# Reading a nanobody interface with a pentapeptide repeat protein

The target was a pentapeptide repeat-containing protein from Enterobacterales, possibly a single domain of it. The site consisted of a short β-strand with an accessible backbone edge, an acidic loop leading into it, and neighboring helices bearing hydrophobic side chains.

Target sequence: MTLHEADLRRANLWGADLSGAYLPDDTFVIMGETYPIMITNGEYLRAGCQHHSVEKWRQFSKEEIVNMDGRKALEFYPRLLDMLDFYLGKGERPDWLNQTAQ

The binder was a 126-residue nanobody, starting from this sequence: EVQLVESGGGVVQPGGSLRLSCAASGFTISNKFMYWYRQAAGIERELIASINRGGDGDYVDSVKGRFTISRDNSENTMYLQMNSLRAEDTGLYYCAKTDGPVFIYSGGRLNARLVWGQGTLVTVSS

Predicted structure:
């Protein structure tokens, strides 16, 4: 992932006003992806309406991901894991992502 | 009080190497996202390398393959190993950490409040 400096002081972040909100150190807010992404405290990731621990994100089954938002979620999931690896360090991926589809 | 103190800058010939240190106090660098920036004369500071919470480095294209970011948690110190130095690498080198959230537009710019060190000067000349 290539990061560039940006001025986001006036950006609309999921319709939320962040000007008065407290966000912990190492909170990353990523915009412009298929889903808005927030990684908080190095421990949790929110993608759209799904908010889970990093550990749980790395352990979801294919069925669980499909149940979140169907094909759109399935297609995004590897990229979500890429973001976790970039910000938090490389980690495990579910085995079903490595299986050859026939 | 949070402080970052850079050291290890100096004068080297093209092709030479230097290792910069960033000693941190007032916080623990383990599991922190941290950064190296540099500033050439007349130019704004530019991000050149970052180290994520797991210790993986990320680099801009101009230094990739030549620079390595790392940290030693027992010494509370971050490093930048600079190899194959070029004249265009001349500048003040700063380490930094975030103070608060980091905002990123995918494929775009990072905006964050940063705490800086004082900088260490690197001069690459014949």
């Amino acid at each position: 992932m290539t990061l560039h400096e940006a001025d986001l002081r006036r950006a609309n972040l999921w319709g939320a006003d962040l000007s008065g909100a407290y966000l912990p150190d190492d909170t990353f807010v990523i915009m412009g992806e298929t889903y808005p992404i927030m990684i908080t405290n190095g421990e949790y990731l929110r993608a759209g309406c799904q908010h889970h621990s990093v550990e749980k994100w790395r352990q979801f089954s294919k069925e669980e991901i499909v149940n979140m938002d169907g094909r759109k979620a399935l297609e995004f999931y590897p990229r979500l894991l890429d973001m976790l690896d970039f910000y938090l360090g490389k980690g495990e991926r579910p085995d079903w992502l490595n299986q050859t589809a026939q | 009080e949070v402080q970052l103190v850079e050291s290890g800058g100096g004068v080297v010939q093209p092709g030479g190497s230097l290792r910069l240190s960033c000693a941190a106090s007032g916080f623990t660098i383990s599991n922190k996202f941290m950064y190296w920036y540099r500033q050439a004369a007349g130019i704004e500071r530019e991000l050149i390398a970052s180290i994520n919470r797991g210790g993986d480095g990320d680099y801009v294209d101009s230094v990739k393959g030549r620079f390595t970011i790392s940290r030693d948690n027992s010494e509370n110190t971050m490093y930048l190993q600079m190899n194959s130095l070029r004249a265009e690498d001349t500048g003040l080198y700063y380490c930094a950490k975030t103070d608060g959230p980091v905002f990123i537009y995918s494929g775009g710019r990072l905006n964050a409040r940063l705490v800086w060190g004082q900088g260490t000067l690197v001069t690459v000349s014949s």

Nothing was measured at the bench, so every structure and outcome here is a computed prediction. Numbering runs sequentially along each chain and follows no antibody scheme. Each step mutated the template, meaning the best design up to that point, and only an improvement replaced it.

## CDR3 along the target's strand

Step 1 combined G100K and V102L, which were expected to weaken the complex. In the template, the binder's Val102 formed backbone hydrogen bonds with the target's Thr27 and Val29 and rested against Phe28, while the backbone of binder Gly100 bonded to target Asp25. The variant had no reliable docked position. Losing glycine's flexibility or valine's preference for strands could have disturbed this pairing, but the two effects were not separated.

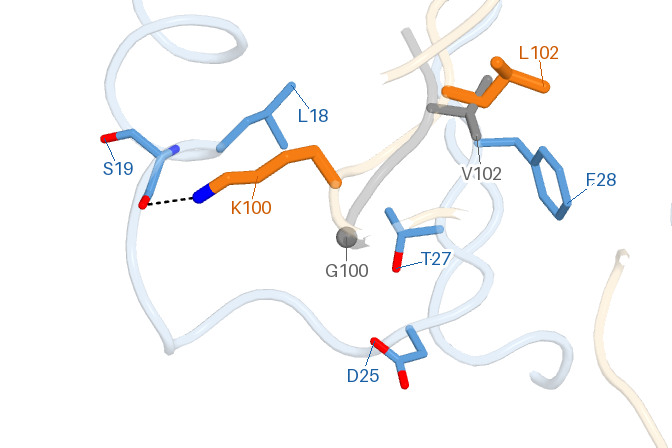
V102L and G100K, with old side chains in gray, new ones in orange, and target residues including Asp25, Thr27 and Phe28 in blue. These views use one predicted model apiece and draw its polar contacts as dashes; the discussion ignores those that don't recur across predictions.

Following P101E and G107I in step 2, the modelled complex was less stable. The binder's Pro101 had lain against the target's Leu23 and Thr27, whereas Gly107 had no consistent partner. The variant could not be placed with confidence. Putting a charged glutamate beside a leucine was a plausible cost, although the isoleucine may also have restricted the loop.

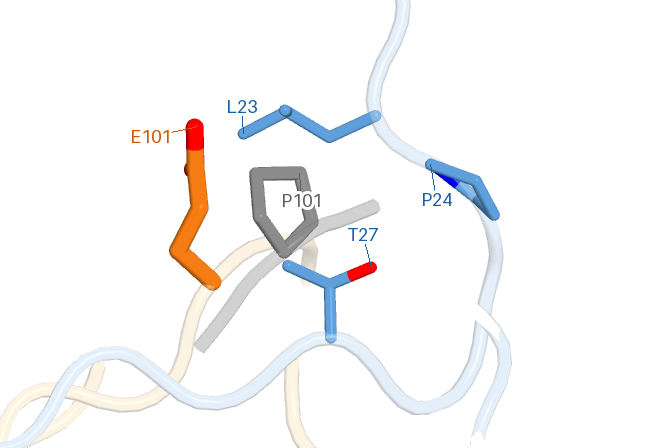
P101E beside the target's Leu23, Pro24 and Thr27.

## The CDR2 turn and the flanks of CDR3

In step 3, the G54P and D56N form was predicted to perform worse than the template. The binder's Gly54 had made a backbone hydrogen bond with target Leu88, and its Asp56 had bonded to the backbone of target Lys90. No dependable arrangement emerged for the variant. Proline lacks an amide hydrogen and cannot adopt many of glycine's conformations, which made it a reasonable suspect without clearing the asparagine.

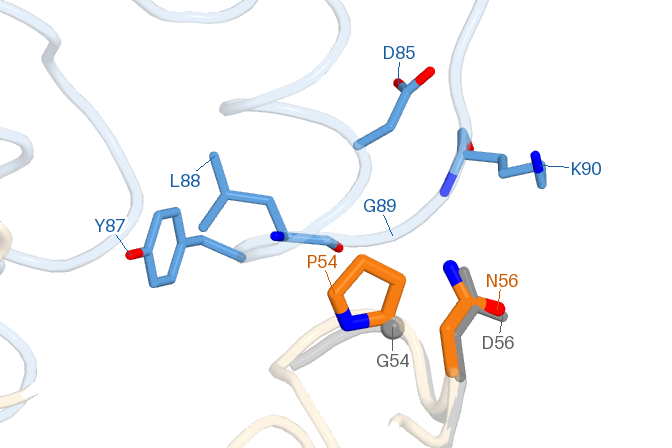
G54P and D56N, laid onto the earlier design's pose, near the target's Leu88, Gly89 and Lys90.

Step 4 introduced T98P and N111I, and one would expect this variant to bind more tightly than the template. The binder's Asn111 had only grazed target Leu8, and Ile111 had no lasting contact, nor did position 98 before or after. The binder shifted on the target, losing the bond from its Gly100 to Asp25 and the packing of its Phe103 against Leu23. These contacts did not explain the gain, though a change in the loop's preferred shape might. Both mutations entered the template.

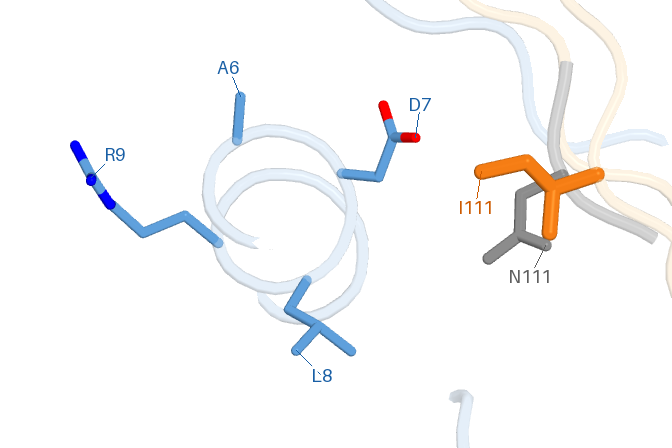
N111I near the target's Ala6, Asp7, Leu8 and Arg9.

## The aromatic patch and the acidic loop

The F33W and R53K substitutions of step 5 reduced predicted affinity. Like the phenylalanine before it, the binder's Trp33 sat against the target's Phe28, Phe86 and Tyr87, and it added a hydrogen bond to the Tyr87 backbone. Binder Lys53 kept arginine's packing against target Gly42 and Leu88 and its backbone bond with Tyr87, but lost the salt bridge to Asp26. Positive charge alone may have been a poor substitute for arginine's reach and broad guanidinium group, or the larger ring at 33 may have carried its own cost.

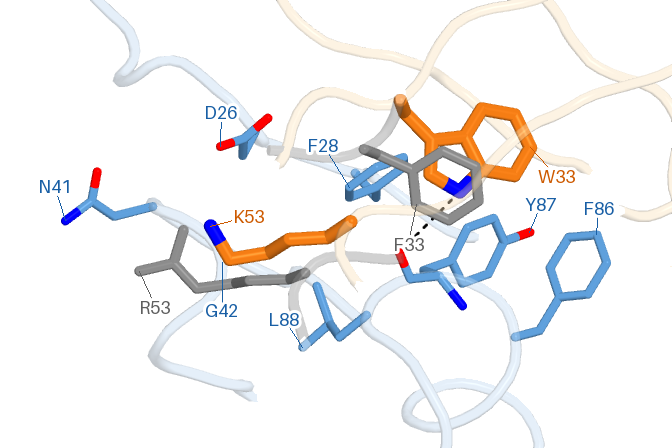
R53K and F33W among the target's Asp26, Phe28, Phe86, Tyr87 and Leu88.

Step 6 paired N52T with R53L, a combination expected to weaken the complex greatly. The binder's Asn52 had hydrogen-bonded to the backbone of target Asp85 and Phe86 while nestling against Phe86 and Tyr87. The variant had no trustworthy placement. Threonine's shorter reach may have missed those backbone groups, and leucine could not reproduce the salt bridge from binder Arg53 to target Asp26.

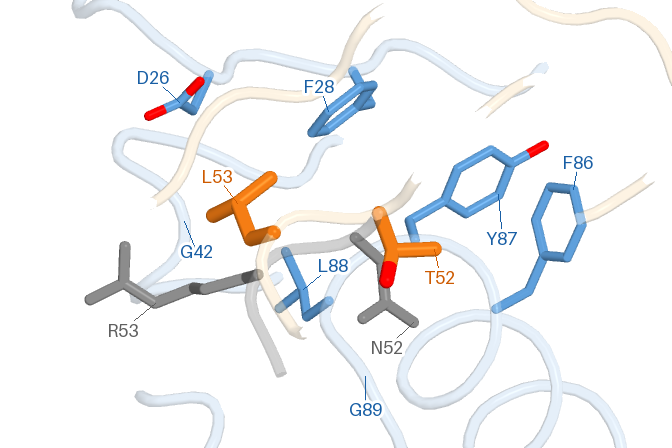
R53L and N52T with the target's Asp26, Gly42, Phe86 and Tyr87.

Following D58Y in step 7, the computed complex was less stable. The binder's residue 58 leaned on target Phe86 as either aspartate or tyrosine, so the contacts left the decline unexplained. Offering an aromatic partner to an aromatic target residue was not enough to help.

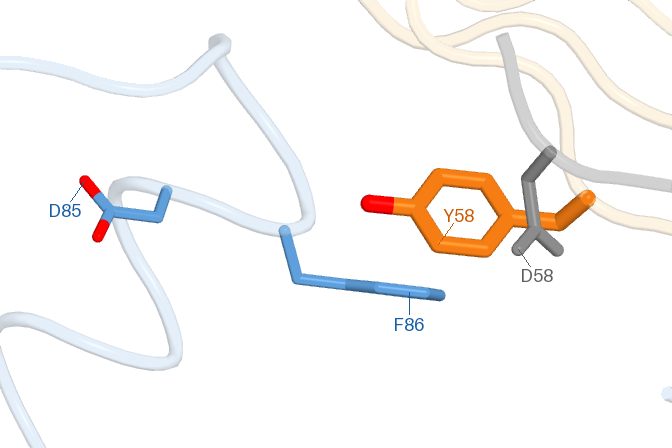
D58Y next to the target's Asp85 and Phe86.

In step 8, the K32I and I104L form was predicted to perform far worse than the template. The binder's Lys32, originally salt-bridged to target Asp26, only brushed it in this template. Binder Ile104 was much more involved, fitting against the target's Phe28, Ile30 and Tyr87 and pairing its backbone with Val29 and Met31. The variant's position was uncertain. Leucine is just as hydrophobic but branches farther from the backbone, so it may have spoiled that fit, although losing a positive charge near the acidic loop could also have mattered.

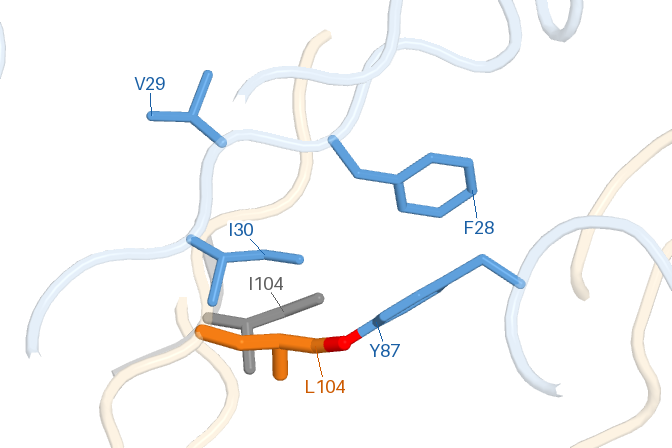
I104L beside the target's Phe28, Val29, Ile30 and Tyr87.

Step 9 brought N52L and R53S, and one would expect this variant to bind far more weakly than the template. It yielded no convincing binding geometry. Leucine resembles asparagine in size but has no polar side-chain group for the backbone of target Asp85 and Phe86. Serine lacks both the charge that arginine offered target Asp26 and the length it laid against Gly42 and Leu88. Either loss could have contributed.

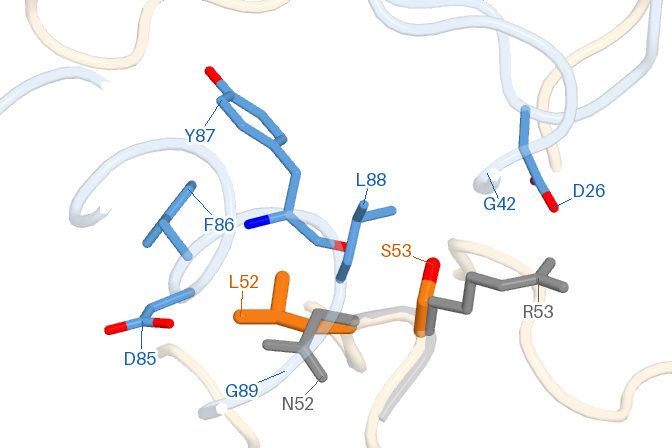
R53S and N52L, superimposed on the earlier design's pose, with the target's Asp26, Asp85, Phe86 and Leu88.

## CDR1 and the returning side of CDR3

In step 10, the F33V and I111S substitutions enhanced predicted affinity. The binder's Val33 retained contact with target Phe28 but gave up Phe86 and Tyr87. Its Ser111 hydrogen-bonded to target Asp7, something the isoleucine side chain could not do.

Other CDR3 residues also engaged the target's N-terminal helix: Pro101 met His4, Phe103 met Asp7, and Tyr105 formed a hydrogen bond to Asp7. In exchange, binder Ser106 lost its backbone bond with target Met31 and its packing against Gly32. The closer fit to the helix plausibly outweighed those losses, and both mutations were carried forward.

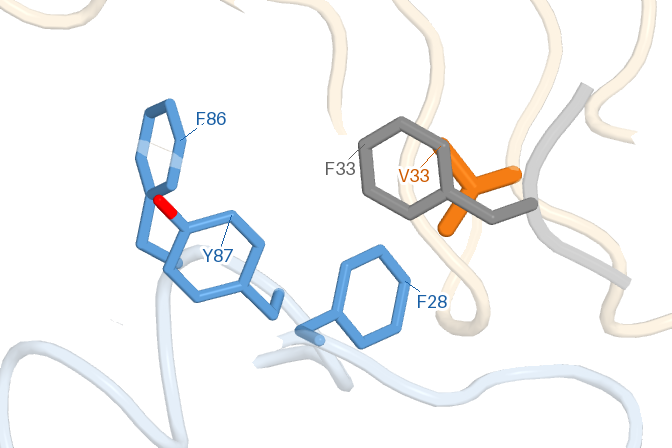
F33V facing the target's Phe28, Phe86 and Tyr87.

Step 11 was L114Y alone, which was expected to strengthen the complex. Neither leucine nor tyrosine at this binder position touched the target consistently, so the effect was presumably indirect. Binder Val33 gained packing and a backbone hydrogen bond with target Asp26. Binder Lys32, whose salt bridge to Asp26 was present again in the template, traded it for packing against Asp25, and binder Pro101 left target Thr27. Tyrosine may have altered how the loops sat against one another. It stayed in the template.

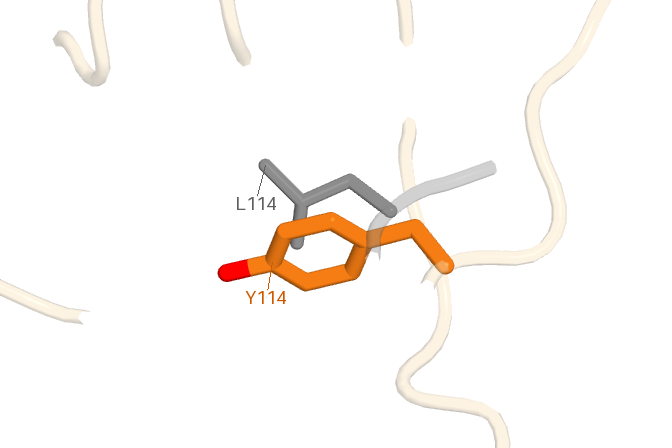
L114Y, with no target residue near enough to be drawn.

## The rim of CDR2

Following D56Q and D58H in step 12, the modelled complex was about equally stable. The binder's Asp56 had by then only skimmed target Gly89 and Lys90, whereas Gln56 reached the Lys90 backbone with a hydrogen bond. Binder His58 lay against target Phe86 as aspartate had. The two negative charges therefore seemed dispensable, at least when replaced together, but with no net gain the template was kept.

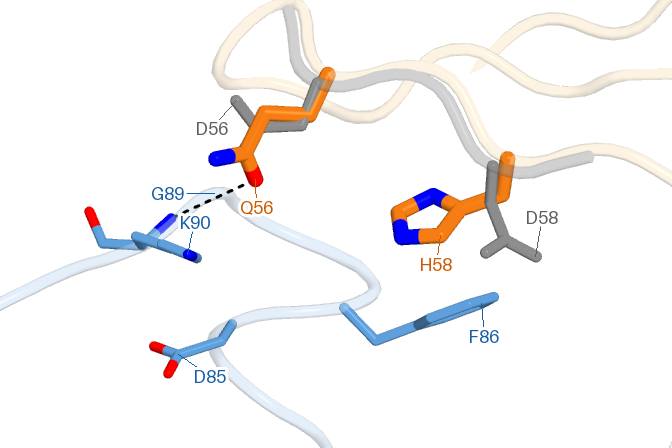
D56Q and D58H near the target's Asp85, Phe86, Gly89 and Lys90.

## The target's N-terminal helix

In step 13, the Y105E form was predicted to perform far worse than the template. The binder's Tyr105 had hydrogen-bonded to target Asp7 and Arg10 while packing against Asp7 and Met31. The variant could not be docked reliably. Glutamate might look like a partner for Arg10, but it removed the ring and probably brought a negative charge close to Asp7. A neutral hydroxyl can serve neighbors of either charge.

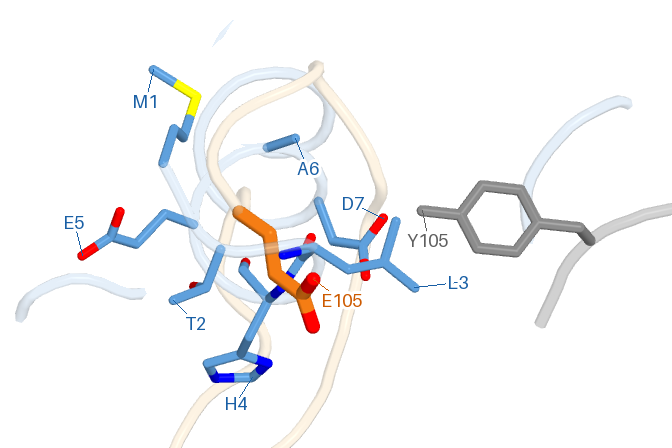
Y105E, laid onto the earlier design's pose, beside the target's Met1 through Asp7.

Step 14 introduced A112L, and one would expect this variant to bind much more weakly than the template. The binder's Ala112 had made only glancing contact with target His4, yet the leucine variant had no well-defined placement. The likeliest reading was that a larger side chain did not fit between loop and helix. A light contact need not mean spare room.

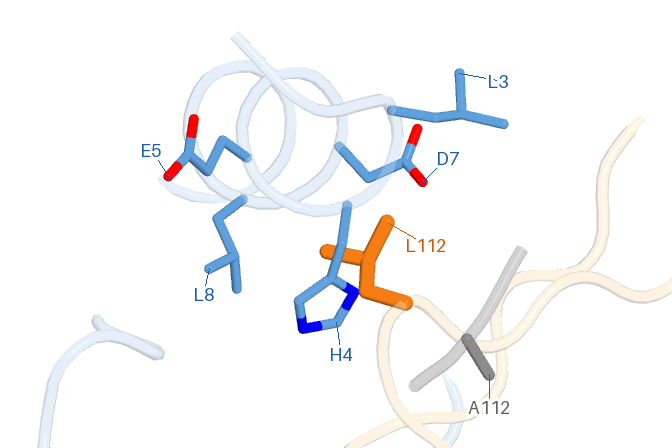
A112L, overlaid on the earlier design's pose, near the target's Leu3, His4, Asp7 and Leu8.

## Around the two ends of the strand

The V33F substitution in step 15 reduced predicted affinity. Restoring the binder's original phenylalanine kept the contact with target Phe28 and recovered Tyr87, but sacrificed valine's packing and backbone hydrogen bond with Asp26. This step isolated position 33 and favored valine in this template. The smaller side chain probably let CDR1 approach the acidic loop, a reading also compatible with the tryptophan variant of step 5.

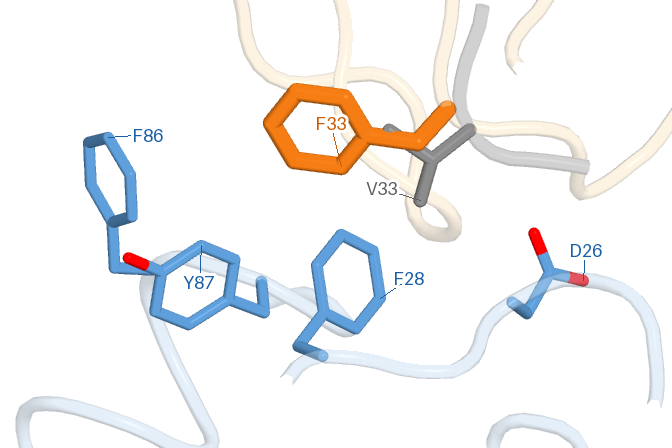
V33F among the target's Asp26, Phe28, Phe86 and Tyr87.

Step 16 combined D56Y and G100M, which were expected to weaken the complex severely. Both binder positions had been marginal contacts, Asp56 near target Gly89 and Lys90, and Gly100 near target Thr27. The variant lacked a credible docked structure, and such faint contacts did not explain so large a drop. Together with step 1, it suggested that CDR3 needed glycine's flexibility or small size at 100, though neither step tested that alone.

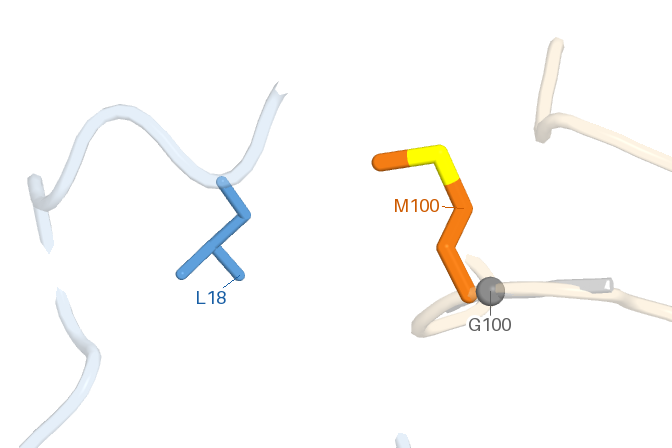
G100M with the target's Leu18.

Following K32R and S106L in step 17, the computed complex was less stable. The binder's Lys32 had rested against target Asp25, while arginine only brushed Asp25 and Asp26. Binder Leu106 settled against target Gly32, which serine had scarcely reached. Elsewhere the binder's Pro101 regained target Thr27, but its Val33 lost packing with Asp26 and its Phe103 with His4. The new contacts apparently failed to make up for the loosened ones.

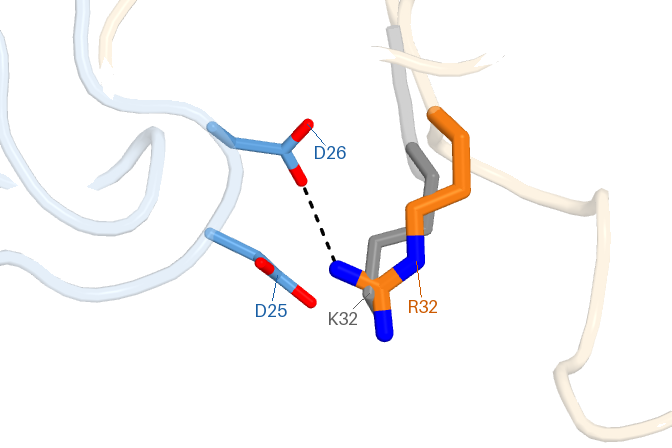
K32R beside the target's Asp25 and Asp26.

In step 18, the S106I and A112F form was predicted to perform far worse than the template. The small binder residues had lain just within reach of the target, Ser106 by Met31 and Gly32, and Ala112 by His4. With both enlarged, no reliable complex emerged. Crowding at 112 would agree with step 14, but the isoleucine may have added to the damage.

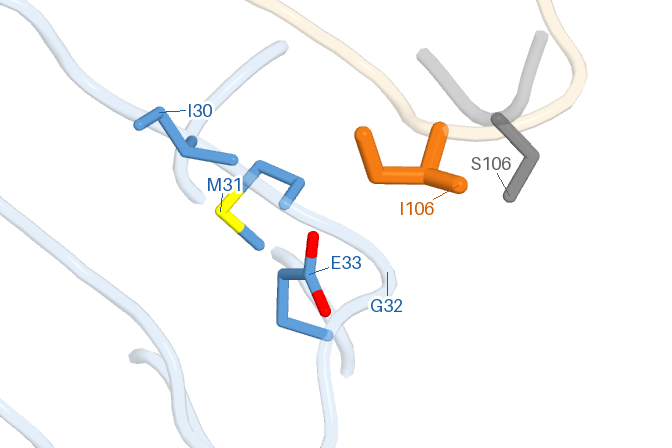
S106I near the target's Ile30, Met31, Gly32 and Glu33.

## CDR2 between loop and helix

Step 19 paired N52D with R53Q, and one would expect this variant to bind far more weakly than the template. Its position on the target was unresolved. Aspartate keeps asparagine's shape but cannot donate side-chain hydrogen bonds, which the backbone of target Asp85 and Phe86 probably required. Glutamine is polar but cannot form arginine's salt bridge with target Asp26. The pair also made CDR2 more negative beside acidic target residues.

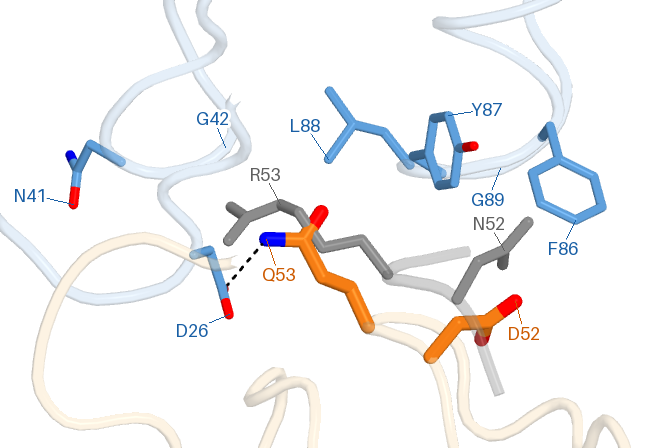
R53Q and N52D with the target's Asp26, Gly42, Phe86, Tyr87 and Leu88.

## The whole interface

The best design was the template established in step 11, carrying F33V, T98P, N111S and L114Y relative to the start. It was predicted to bind far better than the starting nanobody, with moderate confidence in the modelled interface.

Final sequence: EVQLVESGGGVVQPGGSLRLSCAASGFTISNKVMYWYRQAAGIERELIASINRGGDGDYVDSVKGRFTISRDNSENTMYLQMNSLRAEDTGLYYCAKPDGPVFIYSGGRLSARYVWGQGTLVTVSS

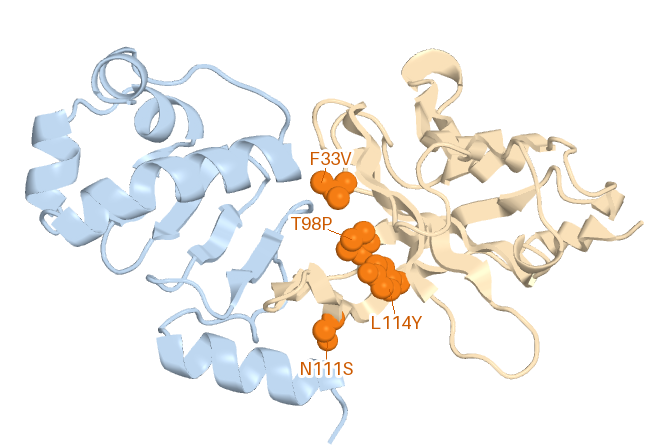
The whole final complex, with the target in pale blue, the binder in pale orange, and side chains that differ from the start as orange spheres.

The predictions favored a binder whose CDR3 paired with the target's strand from Thr27 to Met31. The β-branched Val102 and Ile104 supplied the backbone bonds and covered target Phe28, while binder Phe103 reached a largely hydrophobic surface including Leu8, Ala11, Leu18 and Val29. Toward the N-terminal helix, the preferred design offered neutral hydroxyls, with Tyr105 and Ser111 both bonding to target Asp7.

In CDR2, the predictions favored an amide at 52 for the backbone of target Asp85 and Phe86, together with arginine at 53 for Asp26. Every joint replacement fared far worse, although neither residue was mutated alone. The acidic loop was further met by a compact Val33 and by binder Lys97, salt-bridged to target Asp25. Tyr114 helped without steady contact, and Pro98 was retained without its own contribution being isolated.

The clearest things to avoid were bulk at binder position 112, a negative charge at 105, tyrosine at 58 and a return to phenylalanine at 33. Paired mutations also argued, less directly, for keeping Gly54, Gly100 and Pro101, and against putting leucine at 102 or 104.